Interviewer: How does a nanobody grip a mostly helical surface that mixes acidic and basic side chains with hydrophobic patches and exposed backbone? That is the problem posed by this site on a DUF3558 domain-containing protein from Antrihabitans stalagmiti.

The target sequence is: MGGASVQESAAAATQFGAFYGECGSIDTAAVVQITGYSGLELVANNGIKCRWETPTGSPYVMFTWFRGSPFEREREVAIRSGKIVEDIEIDGHRAFTSAADGICQVGIADGADFIHWLVRTDTTGVAAASCDTAIGLGERTIGA

The starting nanobody, numbered sequentially rather than by an antibody scheme, is: EVQLVESGGGLVQAGGSLRLSCVASGITISSRAMAWYRQPPGNERDWVATIIRGTTNYADSVKGRFTVSRDNAKNTLYLQMNSLEPEDTATYYCWDIYKQIWGQGTLVTVSS

This is the structural model for those sequences.
């Protein structure tokens, strides 16, 4: 449970913060321009979780906004799963990258929330795990 | 404050080359997500190229002809344009993806 400050008052209508823009305020054109993956289409969008993929399903890109998920918990999960984790900073926000097997994830602290980008390349099993494009997506989200 | 200043545009014959520069101040460009866009006369701005740390990506229309790079010592982003075609005529802008800031643009005219 993130932060214990929220009273369990349903009558106060827990004021969920405005979702961090639909898909982090990043449209498909921006995802293509940042990742270089032509042919991506938005195939899932519930506002806080969005997925772009090519018609074959790979490569793909995902955005997820985790309300109330502590940054340190998410970072520790990445480390425990044996991924290569590197601490970075995006516009004064603590962040980390987590890379393995053609997937890079960027997690960003935003107050009590956790912003997450995942980029899967089509080069599975090759160490092409540069996190540059996932970092770029994170930079664009935070700068929005 | 962050400023981006493009230069190097001009008139060039088809088949020729130009190198555009974008000098940044107020940011350190070496680790930033940066892009080049162009706006042909009377048209919308079109994406040209992106450089994110060490990764570069290009629009299909310029792949193999254009190269984006940067010189960290000069805090400068470059666009090397080779085999220019009249369709490349446009005002070229650099763009800071993070700050969402445009430069003033530099005009490239490619004559046939």
């Amino acid at each position: 449970m993130g932060g214990a400050s929220v009273q369990e008052s349903a009558a106060a209508a827990t004021q969920f913060g405005a979702f961090y823009g639909e898909c982090g305020s990043i449209d498909t054109a921006a995802v293509v321009q940042i990742t270089g993956y032509s042919g991506l289409e938005l195939v899932a969008n519930n506002g806080i979780k969005c997925r772009w993929e090519t018609p074959t399903g790979s490569p793909y890109v995902m955005f997820t906004w985790f309300r109330g998920s502590p940054f340190e918990r998410e970072r520790e999960v990445a480390i425990r799963s044996g991924k290569i984790v590197e601490d970075i900073e995006i516009d004064g926000h603590r962040a980390f990258t987590s890379a393995a097997d053609g997937i890079c994830q960027v997690g960003i602290a935003d107050g009590a929330d956790f912003i997450h980008w995942l980029v899967r390349t089509d080069t599975t099993g090759v160490a092409a795990a540069s996190c540059d494009t996932a970092i770029g997506l994170g930079e664009r989200t935070i700068g929005a | 404050e962050v400023q981006l200043v493009e230069s190097g545009g001009g008139l060039v014959q088809a088949g020729g080359s130009l190198r555009l520069s974008c000098v940044a101040s107020g940011i350190t460009i070496s680790s930033r997500a940066m892009a080049w866009y162009r706006q042909p006369p009377g048209n919308e701005r079109d994406w040209v190229a992106t450089i994110i740390r060490g990764t570069t990506n290009y629009a299909d229309s310029v792949k193999g002809r254009f190269t984006v790079s940067r010189d960290n010592a000069k805090n400068t982003l470059y666009l090397q344009m080779n085999s220019l075609e009249p369709e490349d005529t446009a005002t070229y802008y650099c763009w800071d993806i993070y700050k969402q800031i445009w430069g003033q643009g530099t005009l490239v005219t490619v004559s046939s």

Designer: Every structure and binding effect here is a computed prediction, not a measurement. At the start, the binder's CDR2 loop lies against the target's Gln33 to Gly36 and the helix around Asp132. CDR3 meets the target's Asp91 and the stretch from Glu139 to Gly143. Each variant is compared with the parent, the best design so far.

Interviewer: Is this binder improved by N57K, in CDR2?

Designer: It appears not; predicted binding worsens. The binder's Asn57 hydrogen-bonds to the backbone of the target's Thr35 and rests against Gly36. With lysine, the binder has no reliable placement. A long, charged chain may fit poorly so close to the target's backbone.

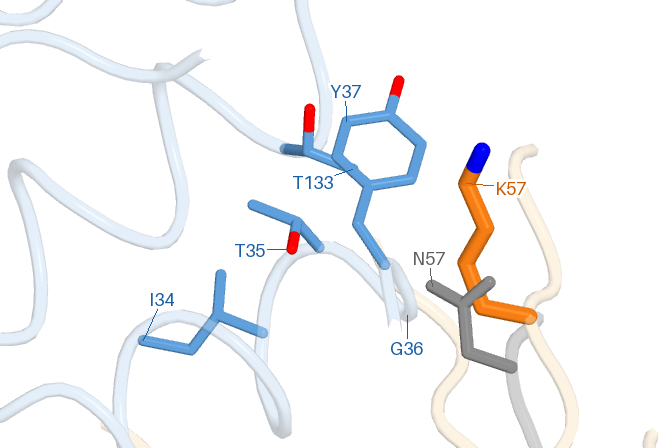
N57K near the target's Thr35 and Gly36, with the old side chain gray, the new one orange and target residues blue. Each close-up shows one of several predicted models, with close polar atoms joined by dashes; the discussion ignores those that don't recur across predictions.

Interviewer: Is Y98I, in CDR3, harmful or helpful to the complex?

Designer: Helpful, by a large predicted margin. The binder's Tyr98 hydrogen-bonds to the target's Asp91 and touches Glu139 and Gly143. Isoleucine gives up Asp91 but keeps the other contacts, and the binder's Lys99 gains a hydrogen bond to the Gly143 backbone. A smaller hydrophobic side chain may let the loop settle better. This becomes the parent.

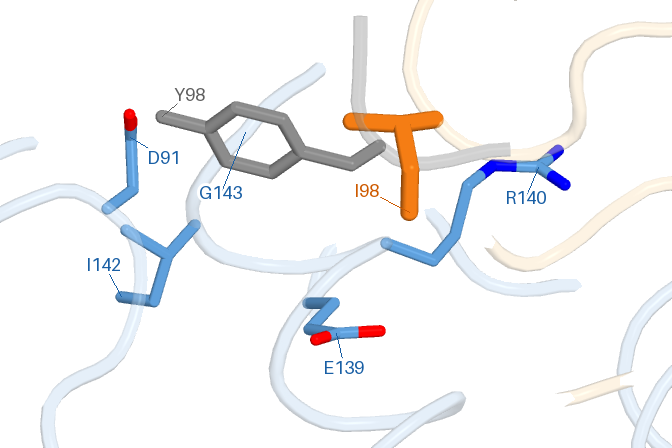
Y98I with the target's Asp91, Glu139 and Gly143.

Interviewer: True or false: the CDR2 variant R53Y would outperform the parent.

Designer: False, it is predicted to underperform. In this parent, the binder's Arg53 lies against the target's Asp132 and Ile135 and forms a salt bridge with Glu139. Tyrosine keeps these neighbours but offers Glu139 a neutral hydrogen bond, probably a poor trade for positive charge on an acidic patch.

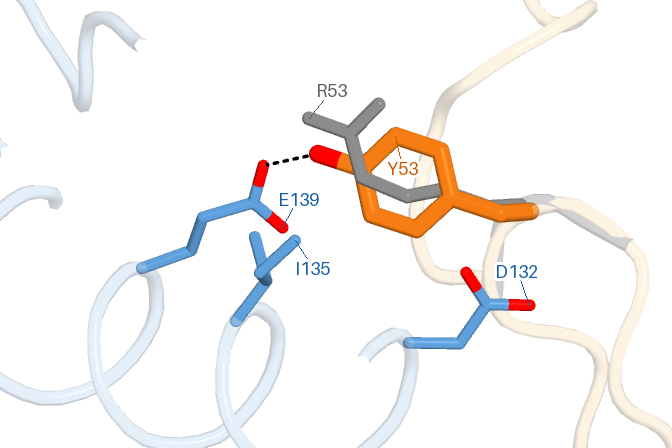
R53Y with the target's Asp132, Ile135 and Glu139.

Interviewer: Tell me whether T50I/I97V leaves binding better or worse.

Designer: Better, as modelled, and both substitutions carry forward. In CDR2, Thr50's hydrogen bond to the backbone of the target's Gln33 gives way to isoleucine packing against Gln33 and Ile34. In CDR3, Ile97 contacts the target's Ile34 and Arg140, whereas valine only grazes Arg140. The binder's Asn57 shifts its hydrogen bonding from the target's Thr35 to the Gln33 and Ile34 backbone, while its Ile52 loses Asp132 and Gly136. The interface seems to reseat, and neither substitution can take sole credit.

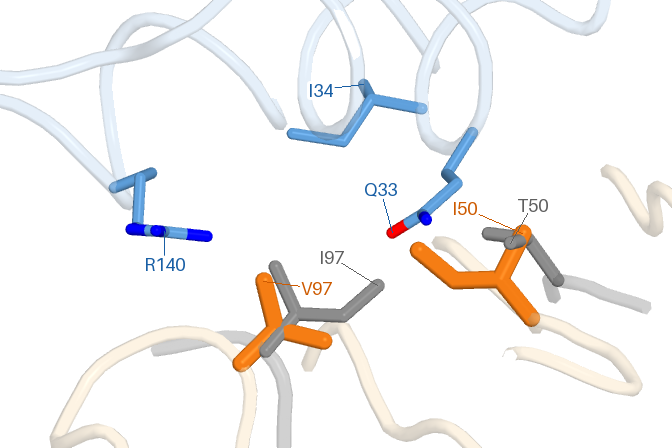
T50I/I97V with the target's Gln33, Ile34 and Arg140.

Interviewer: Is binding gained or reduced with N57Y?

Designer: Greatly reduced, the prediction says. The binder's Asn57 now bonds to the backbone of the target's Gln33 and Ile34, and tyrosine leaves no dependable complex. A bulky ring presumably cannot reproduce the amide's close approach.

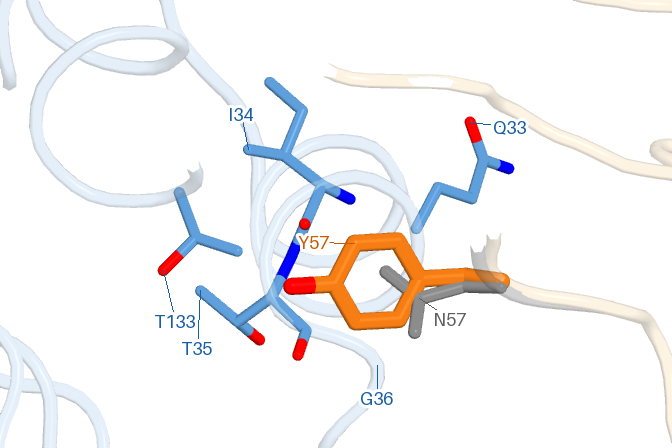
N57Y laid onto the earlier design's pose, near the target's Gln33, Ile34 and Gly36.

Interviewer: Does Q100R, in CDR3, sacrifice binding strength?

Designer: No, predicted strength improves. The binder's Gln100 touches and hydrogen-bonds to the target's Arg140. Arginine bonds to that residue's backbone, despite bringing like charges close. The binder's Ala33 gains a backbone hydrogen bond to the target's Glu139, and its Ile52 regains Asp132 and Gly136. In exchange, the binder's Tyr37 and Ile50 lose their contacts with Gln33, and its Arg53 loses the salt bridge. Reaching the backbone may outweigh the repulsion, though much else shifts too. This is the new parent.

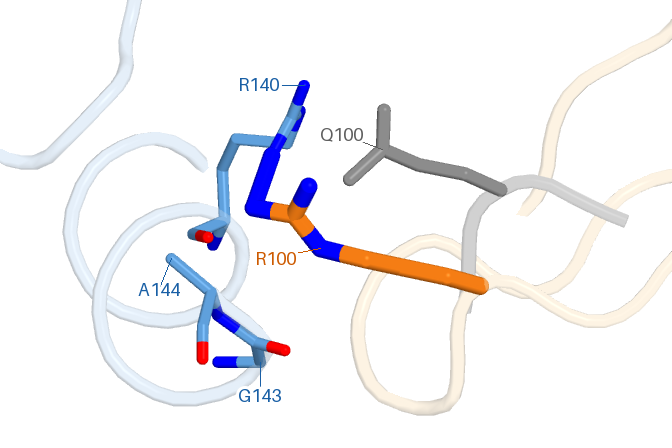
Q100R with the target's Arg140, Gly143 and Ala144.

Interviewer: Is the binder improved by S31G/I52P?

Designer: It appears not; predicted binding falls sharply. Ser31, in CDR1, merely brushes the target's Glu139, while Ile52, in CDR2, nestles against Ile34, Asp132 and Gly136. The variant finds no trustworthy pose. Proline could disrupt both that packing and the loop's shape, but the glycine may contribute.

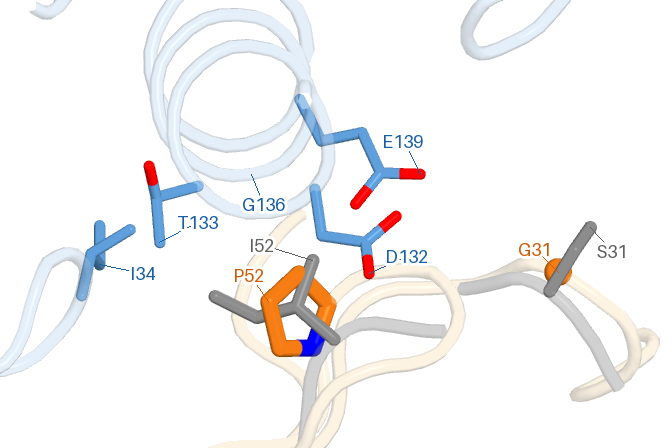
S31G/I52P with the target's Ile34, Asp132, Gly136 and Glu139.

Interviewer: Is I52A harmful or helpful?

Designer: Very harmful in the prediction, with no reliable docking. Here the binder's Ile52 changes alone. Alanine's methyl group probably cannot fill the space between the target's Ile34 and the helix bearing Asp132 and Gly136.

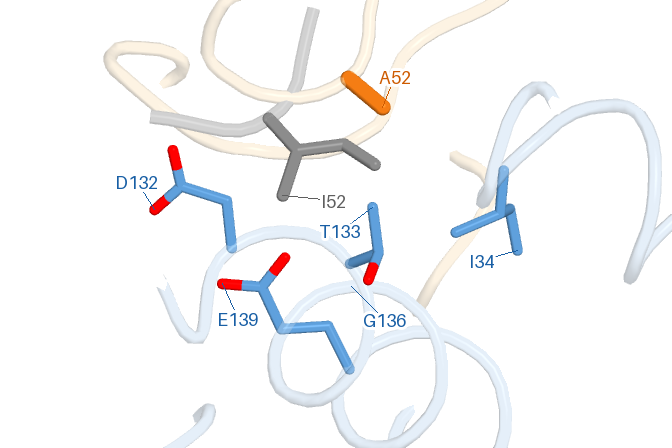
I52A with the target's Ile34, Asp132 and Gly136.

Interviewer: True or false: G54S/R100K would outperform the parent.

Designer: True, it is expected to, and both substitutions are kept. In CDR2, Gly54 bonds to the target's Asp132 through its backbone; serine preserves that and adds a side-chain hydrogen bond. The binder's Lys100 retains arginine's bond to the backbone of the target's Arg140, along with the like-charge proximity, and also lies snugly against that residue. Either change could account for the gain.

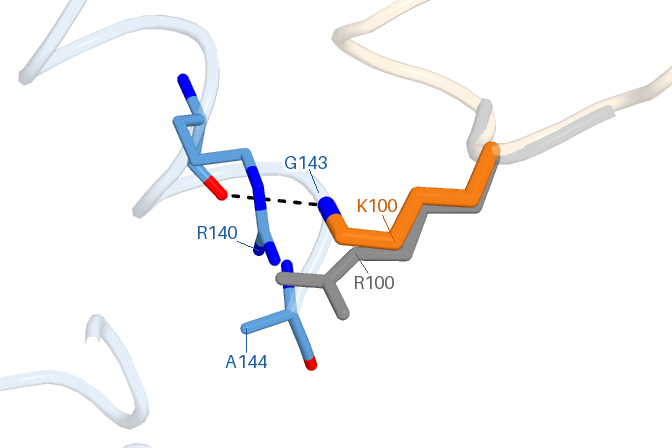
R100K with the target's Arg140, Gly143 and Ala144.

Interviewer: Does I52T leave binding better or worse?

Designer: Far worse, as computed, and the pose becomes uncertain. Threonine is branched like the binder's Ile52, but shorter and polar. Branching alone seems insufficient against the target's Ile34, Asp132 and Gly136; hydrophobic bulk probably matters.

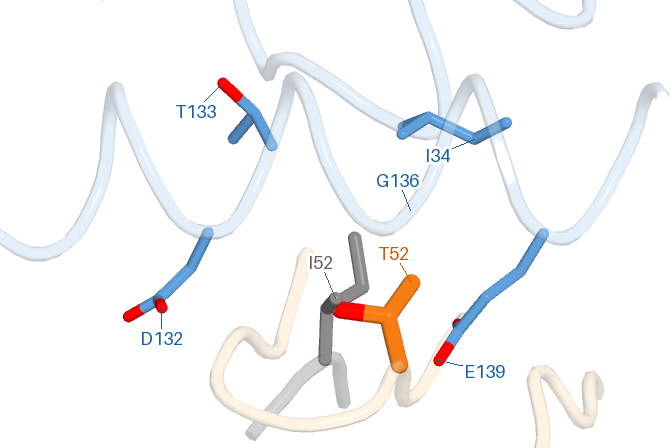
I52T with the target's Ile34, Asp132 and Gly136.

Interviewer: Is binding gained or reduced with I98R/K100A?

Designer: Predicted binding is heavily reduced. The binder's Ile98 now touches the target's Asp91 and Glu139. Arginine forms a salt bridge with Glu139 but leaves Asp91, while alanine loses Lys100's hold on the target's Arg140. The binder's Trp95 also loses Arg140, and its Lys99 loses a salt bridge with Asp91. The new charge pair apparently cannot compensate, though the blame cannot be divided.

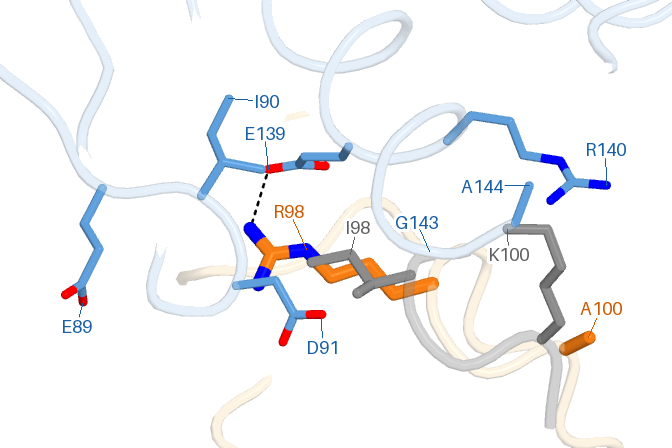
I98R/K100A with the target's Asp91, Glu139 and Arg140.

Interviewer: Does N57F sacrifice binding strength?

Designer: Yes, a great deal of predicted strength. Phenylalanine contacts the target's Ile34, Thr35, Gly36 and Thr133, but cannot make Asn57's hydrogen bonds to the target backbone. The binder's Trp95 also loses contact with Arg140. Broader packing seems no replacement for satisfying those polar groups.

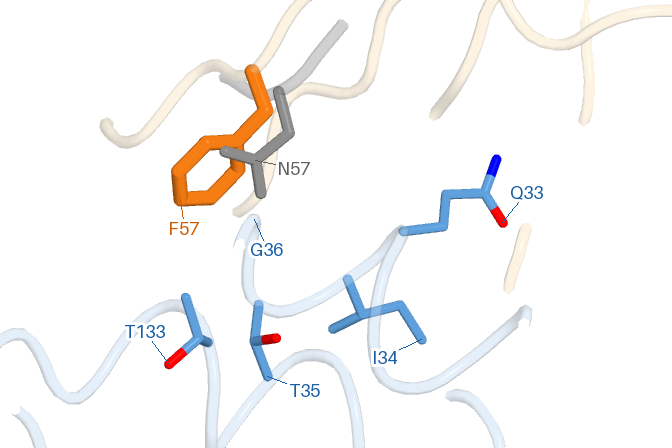
N57F with the target's Gln33 to Gly36 and Thr133.

Interviewer: Is the binder improved by I52Q/N57D?

Designer: It appears not; modelled binding is much worse, with no settled pose. Glutamine puts a polar group where the binder's Ile52 meets the target's Ile34. Aspartate matches Asn57 in size, but is charged and cannot donate hydrogen bonds to backbone carbonyls. Either could be responsible.

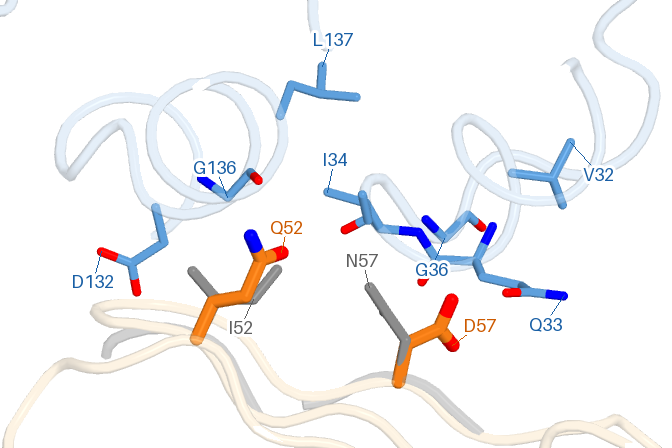
I52Q/N57D laid onto the earlier design's pose, near the target's Gln33, Ile34, Asp132 and Gly136.

Interviewer: Is R53L/S54P harmful or helpful?

Designer: Severely harmful by prediction, and the binder cannot be placed reliably. Leucine removes the charge of the binder's Arg53, which sits against the target's Asp132 and Ile135. Proline lacks both the backbone NH and the hydroxyl that Ser54 offers Asp132. Together they plausibly dismantle the loop's grip on that carboxylate.

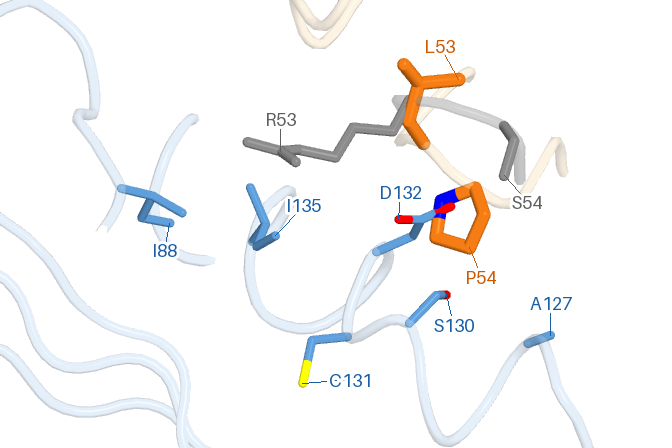
R53L/S54P laid onto the earlier design's pose, near the target's Asp132 and Ile135.

Interviewer: True or false: R53H/N57H would outperform the parent.

Designer: False, it is predicted to underperform badly, without a convincing pose. Histidine is shorter than the binder's Arg53 and mostly uncharged, which may weaken contact with the target's Asp132 and Ile135. At binder position 57, its ring may miss the backbone groups that asparagine reaches. The effects cannot be separated.

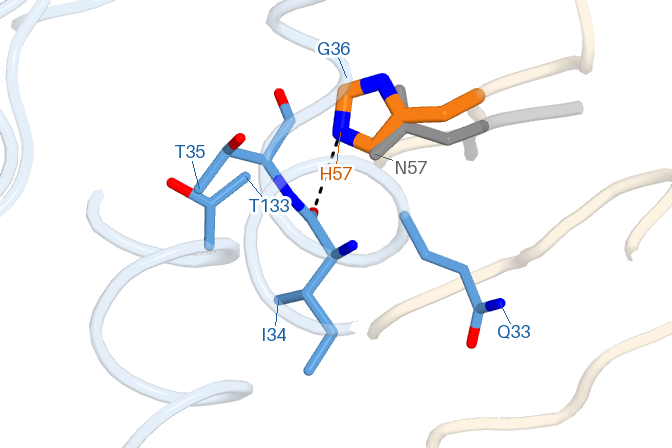
N57H with the target's Gln33, Ile34 and Gly36.

Interviewer: Does T55K, in CDR2, leave binding better or worse?

Designer: Worse, in the model. The binder's Thr55 hydrogen-bonds to the target's Asp132 through both backbone and side chain. Lysine touches Asp132 and Thr133 but loses those bonds, and the binder's Asn57 slips off Gly36. A well-placed hydroxyl seems more valuable here than an opposite charge.

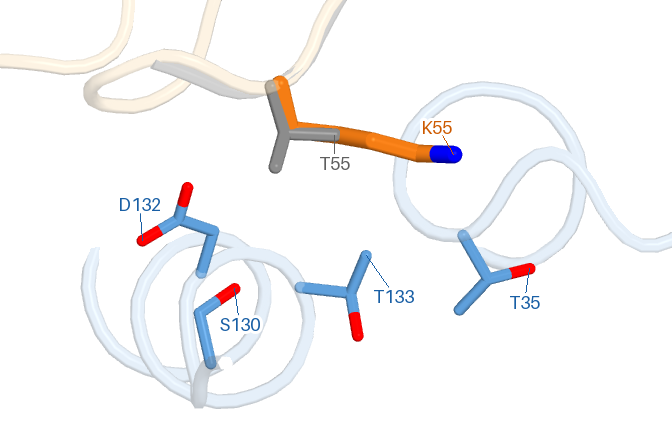
T55K with the target's Asp132 and Thr133.

Interviewer: Is binding gained or reduced with A33G/T55R?

Designer: Reduced, according to the prediction. In CDR1, glycine keeps Ala33's backbone bond to the target's Glu139. Arginine touches the target's Asp132 and Thr133 and bonds to the Thr35 backbone, but forfeits Thr55's hydrogen bonds to Asp132. The binder's Val97 gains contact with Glu139, while its Ile52 loses Asp132 and its Asn57 loses Ile34 and Gly36. The resemblance to T55K suggests arginine is the cause, without isolating it.

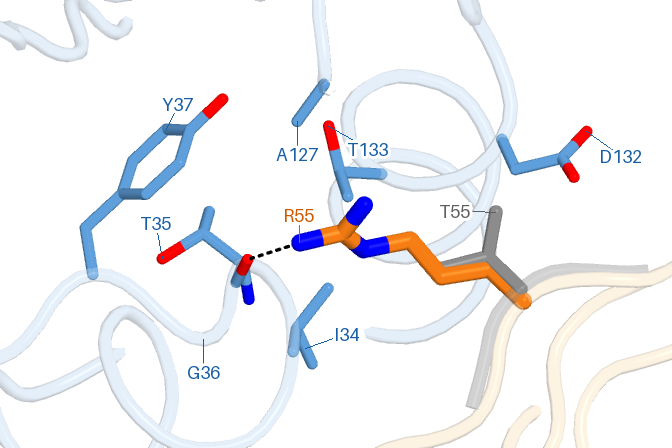
T55R with the target's Thr35, Asp132 and Thr133.

Interviewer: Does K100S sacrifice binding strength?

Designer: Yes, the predicted loss is large. The binder's Lys100 lies along the target's Arg140 and bonds to its backbone, while serine scarcely reaches it. The binder's Tyr37 regains its hydrogen bond to the target's Gln33, and its Ile50 touches Ile34, but these do not make up the loss. Reach appears to matter more than relieving charge repulsion.

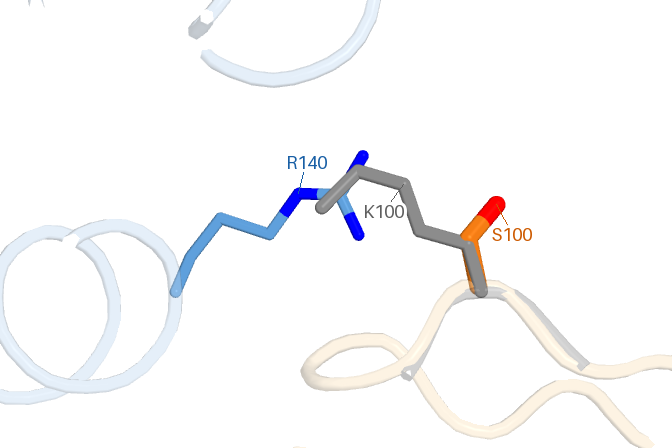
K100S beside the target's Arg140, with the old binder laid onto the new pose.

Interviewer: Which design comes out best overall?

Designer: The one carrying T50I/G54S/I97V/Y98I/Q100K relative to the start. It is predicted to bind far better than the starting nanobody, with a confidently modelled interface.

Its sequence is: EVQLVESGGGLVQAGGSLRLSCVASGITISSRAMAWYRQPPGNERDWVAIIIRSTTNYADSVKGRFTVSRDNAKNTLYLQMNSLEPEDTATYYCWDVIKKIWGQGTLVTVSS

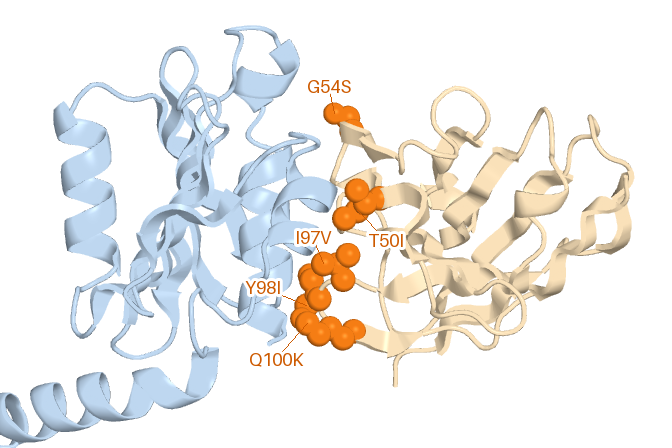
The final complex, with the target pale blue, the binder pale orange and side chains that differ from the start as orange spheres.

Interviewer: What does this target want from a binder?

Designer: In CDR2, the predictions favor hydrophobic Ile52 against the target's Ile34 and Gly136, and Asn57's compact, neutral amide against the backbone of the target's Gln33 and Ile34. They favor arginine at binder position 53 and small hydroxyl side chains at 54 and 55, whose backbones also bond to the target's Asp132. The serine's benefit, however, is seen only alongside another substitution.

In CDR3, they favor isoleucine over tyrosine at 98, beside the target's Asp91 and Glu139, and a long lysine or arginine at 100 that reaches the backbone of the target's Arg140. The binder's Trp95 and Val97 also meet Arg140, and its Lys99 pairs with Asp91. Outside these loops, the binder's Trp47 covers the target's Gln33, and its Ala33 backbone bonds to Glu139.

They disfavor smaller or polar residues at binder position 52, rings or lysine at 57, long basic residues at 55 and short ones at 100, and both variants with proline in CDR2 fare poorly. Avoid choosing by charge alone: here the predictions favor side chains whose length and hydrogen-bonding groups fit their particular spot.